User: The target is a bacterial antitoxin: MQTISLNDTQTNFGVFLDLAQHEPVRVMRNNRVIGFVVSADDYEAMREFYAQRLQHQLDETAEAASRAGLTPEILDTLLADES
The starting antibody Fv, with heavy (HC) and light (LC) chains each numbered sequentially, is: VH: DVQLQESGPSLVKPSQTLSLTCSVTGDDISDALQSWIRKFPGNRLEYMGYVELFGVRTYNPSLKSRISITRDTSKNQYYLDLNSVTTEDTATYYCANGPLEYWGQGTLVTVSA VL: DIVLTQSPATLSVTPGNSVSLSCRASQSVYRTLHWYQQKSHESPRLLIKFTLILDSGIPSRFSGSGSGTDFTLSINSVETEDFGMYFCQQSRGNLLTFGGGTKLEIK
All structures and binding outcomes here are computed, not measured.

What happens with HC Y50I in CDR-H2, HC P99I in CDR-H3 and LC Y30K in CDR-L1 together?

Model: Computed binding goes down. The mutant gives up two aromatic rings and a rigid proline, but neither it nor the starting design settles into a reliable pose, so no contact or single swap can be blamed.

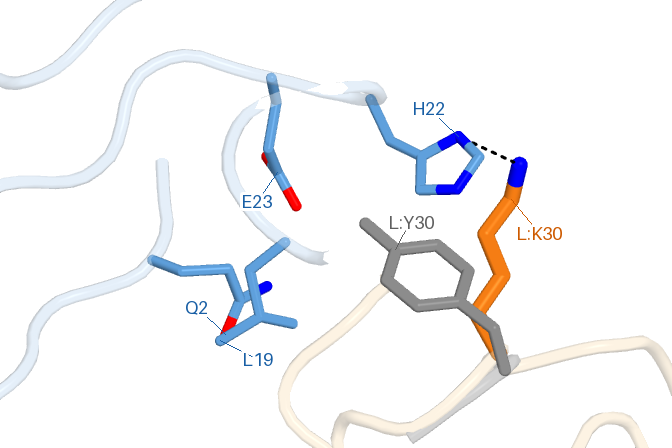
LC Y30K near target Gln2, Leu19, His22 and Glu23, with the old side chain in gray, the new one in orange and target residues in blue. Here and below, any dashes link polar atoms that lie close in one sampled model; the text counts only contacts that most of the models share.

User: How about HC Y50F with LC Y30W and, in CDR-L2, LC F50L?

Model: Predicted binding is unchanged. These swaps keep all three side chains bulky and largely hydrophobic. The pose is still uncertain, and the starting design stays.

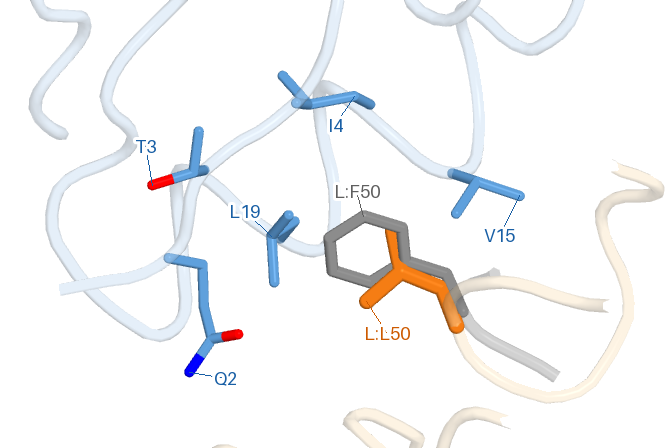
LC F50L with target Gln2, Thr3, Ile4, Val15 and Leu19.

User: What does LC S91A do in CDR-L3?

Model: This mutant is less likely to bind, by the model. Alanine lacks serine's hydrogen-bonding hydroxyl, though without a dependable pose I cannot name a lost partner.

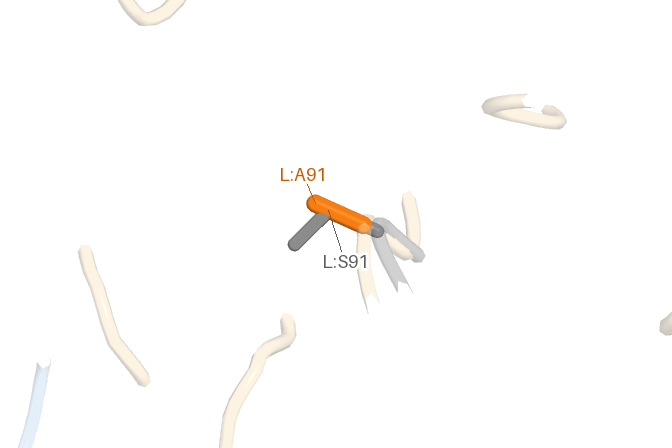
LC S91A, with the old binder laid onto the new pose and no target residue close enough to draw.

User: And HC D28S, in CDR-H1?

Model: The swap is predicted to be tolerated. Removing this negative charge neither helps nor settles the pose, so it is not kept.

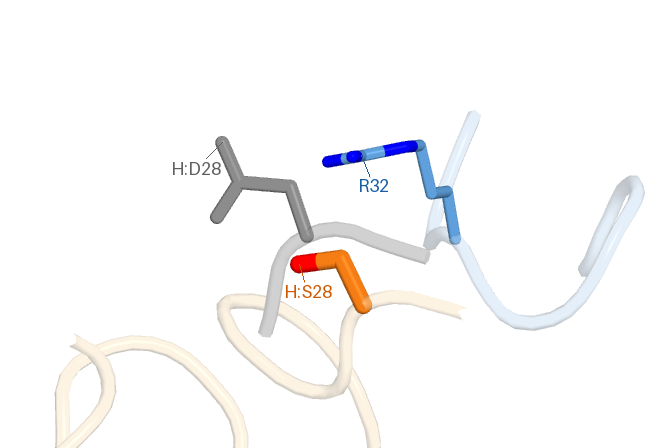
HC D28S beside target Arg32.

User: What about LC F50K?

Model: Predicted binding is weaker. A flexible, charged lysine replaces a flat hydrophobic ring. The position may prefer a nonpolar side chain, but the placement is too uncertain to show why.

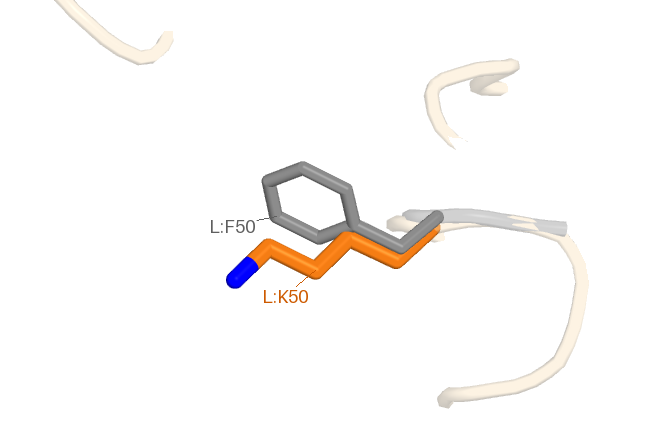
LC F50K, with the old binder overlaid on the new pose and no target residue near enough to show.

User: How does HC D28E fare?

Model: Computed binding holds level. Glutamate keeps the charge and adds reach, yet no clear pose emerges. The starting sequence remains the best design so far.

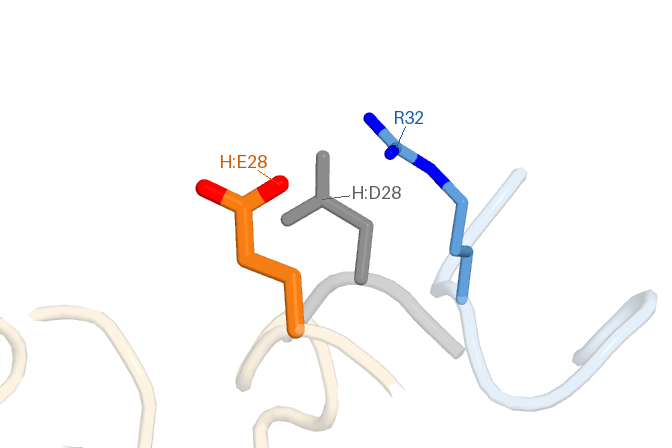
HC D28E next to target Arg32.

User: What comes of LC L52V in CDR-L2?

Model: Predicted binding is improved, and this mutant becomes the best design so far. There is now a credible pose, in which LC Val52 grazes Val15 on a target helix. So light a contact hardly explains the gain; perhaps the shorter side chain lets the loop sit better against the helix.

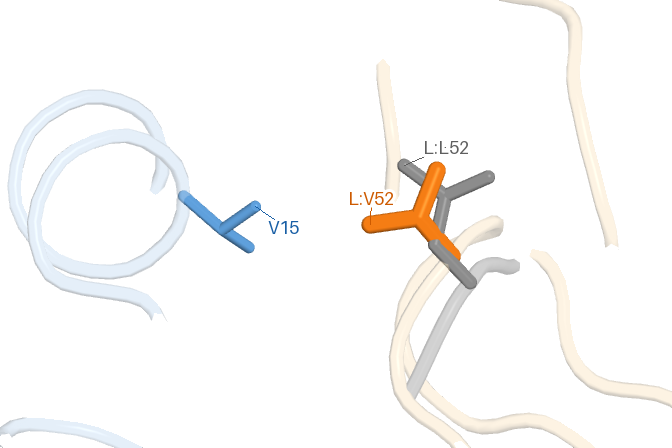
LC L52V and target Val15.

User: With that carried forward, what does LC Y30S do?

Model: It is predicted to be damaging. LC Tyr30 rests against the target's helical Leu19 and His22 and hydrogen-bonds to Glu23 in the adjoining loop. With serine, the pose becomes unreliable again. Serine retains a hydroxyl, so the ring's surface and reach are probably what matter.

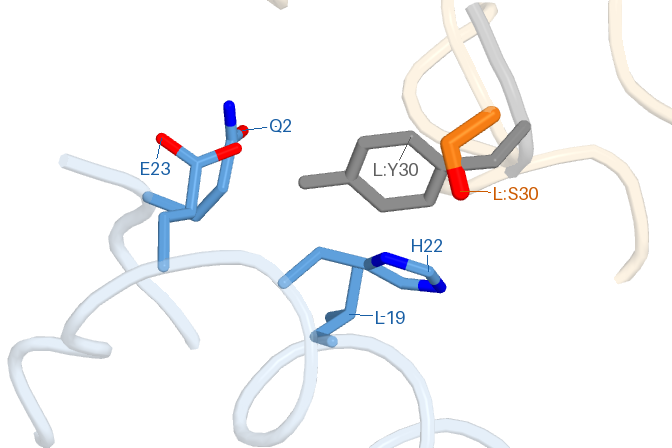
LC Y30S with target Gln2, Leu19, His22 and Glu23.

User: What about HC D28S on this background?

Model: Predicted binding stays about the same. HC Asp28 has no lasting contact with the target, and serine only brushes target Arg32. Little is lost or gained, and aspartate stays.

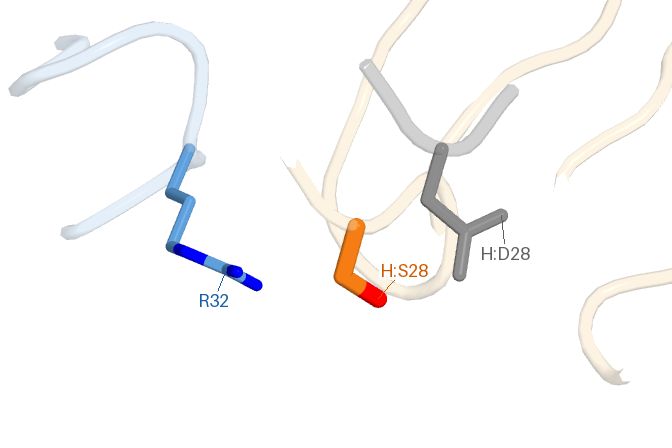
HC D28S alongside target Arg32.

User: And HC L53M in CDR-H2?

Model: By the model, the mutant is about as likely to bind. HC Leu53 makes no consistent contact, whereas the longer methionine packs against Val33 on a target strand. Meanwhile LC Arg31 loses its packing with target Asp18, which may cancel the benefit. The swap is not kept.

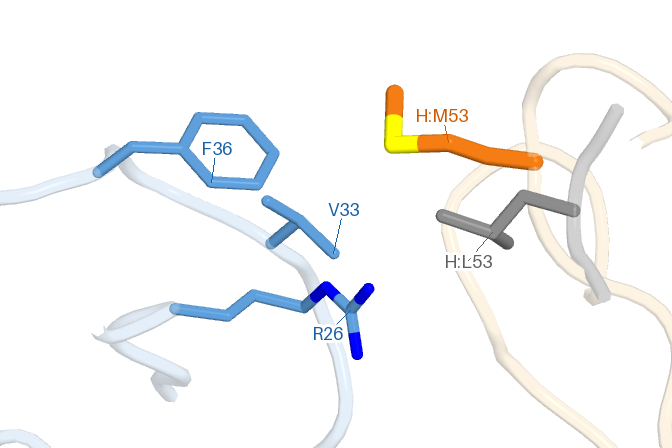
HC L53M with target Arg26, Val33 and Phe36.

User: What happens when HC A32M in CDR-H1, HC G98Q in CDR-H3 and LC G93N in CDR-L3 are combined?

Model: Computed binding goes up, and all three join the best design so far. None of the old residues holds a steady contact. Now HC Met32 lightly touches target Asn31 and LC Asn93 makes a backbone hydrogen bond to target Glu23, while HC Gln98 still has no regular partner.

Elsewhere, HC Asp31 gains packing with target Arg32 and HC Leu53 with target Val33, while HC Pro99 loses its packing with target Thr3. The heavy chain seems to seat better along the Arg32–Val33 strand, but no one swap can take the credit.

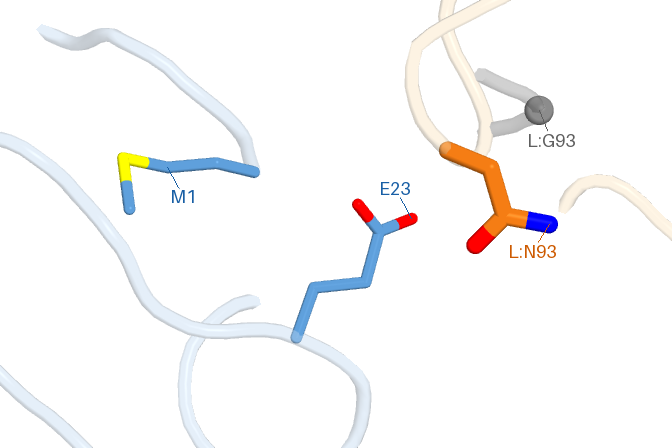
LC G93N with target Met1 and Glu23, the old binder laid onto the new pose.

User: How does HC D28E do together with LC D55N in CDR-L2?

Model: Predicted binding is stronger, so both are carried forward. The contacts do not explain it: HC Glu28 skims target Arg32 just as aspartate does, and LC position 55 has no stable contact either way. Longer reach toward the arginine or the removal of a negative charge could contribute, but neither is tested alone on this background.

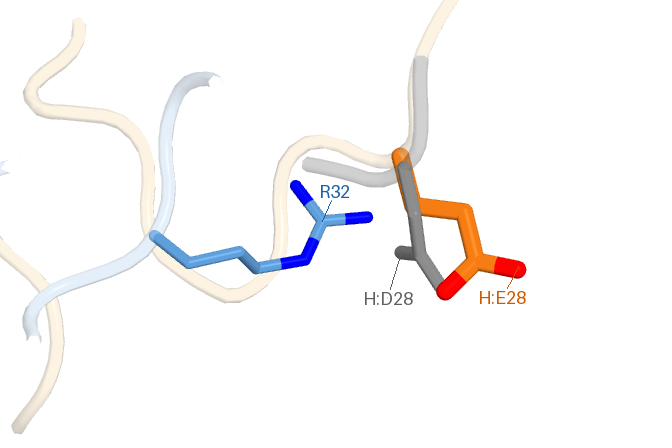
HC D28E near target Arg32.

User: What is the effect of HC P99Q?

Model: Predicted binding is reduced. HC Pro99 only grazes target Thr3; glutamine packs against it, and neighboring HC Gln98 gains a hydrogen bond to it. However, LC Tyr30 loses packing with target Leu19 and Glu23, and LC Asn93 loses its backbone bond to that glutamate. Proline may hold CDR-H3 in a shape that keeps the light chain seated, so it stays.

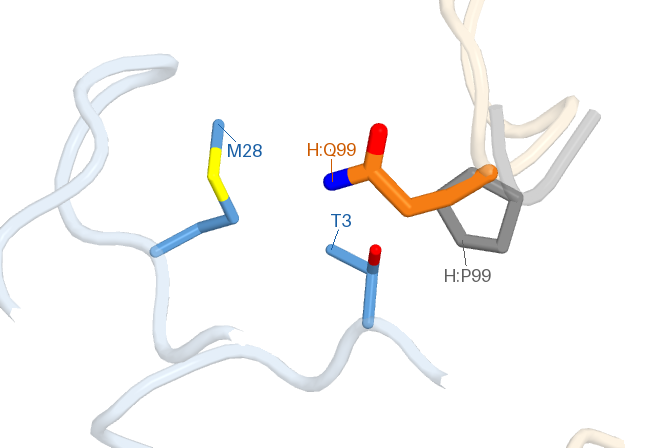
HC P99Q with target Thr3 and Met28.

User: What does HC L53M do in the best design so far?

Model: Here it is predicted to be advantageous, and it is kept. HC Leu53 is at the edge of contact with target Val33, and flexible methionine turns that into fuller hydrophobic packing. HC Leu33 loses packing with target Arg26, apparently an affordable cost. The same swap is neutral on the earlier background, so its value seems to depend on the surrounding residues.

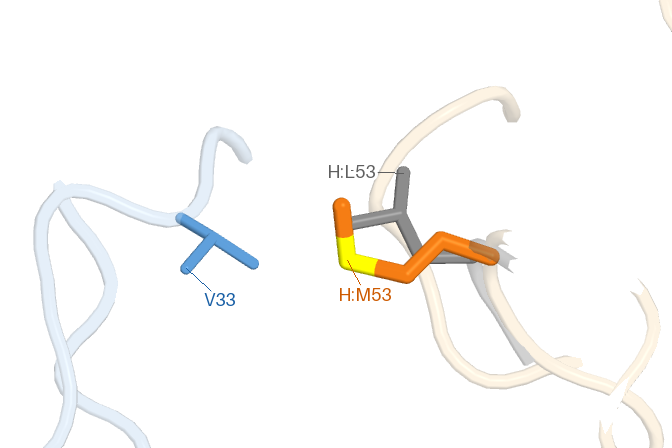
HC L53M beside target Val33.

User: And HC D27A in CDR-H1?

Model: Computed binding drops. HC Asp27 hydrogen-bonds to target Asn31 and forms a salt bridge with target Arg32; alanine can only rest against the asparagine. Two more links disappear: the salt bridge HC Glu28 by now makes with target Arg32, and the hydrogen bond from HC Asp31 to the backbone of target Val33. The carboxylate of HC Asp27 probably anchors the whole loop, and it stays.

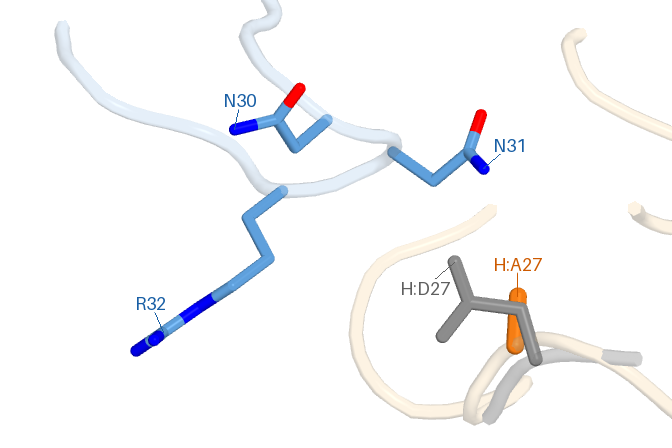
HC D27A with target Asn30, Asn31 and Arg32.

User: Which design is best overall?

Model: The one carrying HC D28E, A32M, L53M and G98Q with LC L52V, D55N and G93N. Its predicted binding is far stronger than the starting design's, though confidence in its interface is only moderate.

Its sequence is: VH: DVQLQESGPSLVKPSQTLSLTCSVTGDEISDMLQSWIRKFPGNRLEYMGYVEMFGVRTYNPSLKSRISITRDTSKNQYYLDLNSVTTEDTATYYCANQPLEYWGQGTLVTVSA VL: DIVLTQSPATLSVTPGNSVSLSCRASQSVYRTLHWYQQKSHESPRLLIKFTVILNSGIPSRFSGSGSGTDFTLSINSVETEDFGMYFCQQSRNNLLTFGGGTKLEIK

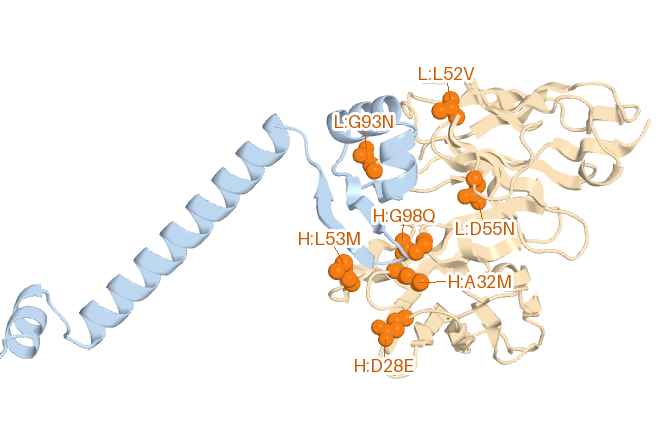
The final complex, with the target in pale blue, the binder in pale orange and side chains that differ from the start as orange spheres.

User: What does this target want from a binder?

Model: The predictions favor acidic side chains facing its arginines: HC Asp27 and Glu28 at Arg32, and HC Glu52 at Arg26. Close by, HC Asp31 bonds to the backbone of target Val33, while methionines at HC 53 and 32 pack against target Val33 and Asn31, respectively.

On the light chain, they favor aromatic rings, with LC Tyr30 against target His22 and LC Phe50 against target Gln2, Ile4 and Leu19, along with the compact LC Val52. Basic LC Arg31 and framework LC Lys49 pair with target Asp18 and Asp8, and LC Ile53 lies against target Asp8 and Asn12. Polar CDR-L3 residues supply hydrogen bonds: LC Ser91 to target Gln2, LC Asn93 to target Glu23 and LC Asn94 to the backbone of target Met1. Several of these pairings are seen only in the modelled pose and are untested by swaps.

The predictions argue against alanine at HC 27 or LC 91, serine at LC 30, lysine at LC 50 and glutamine in place of HC Pro99. They favor a new contact mainly when the established anchors on both chains survive it.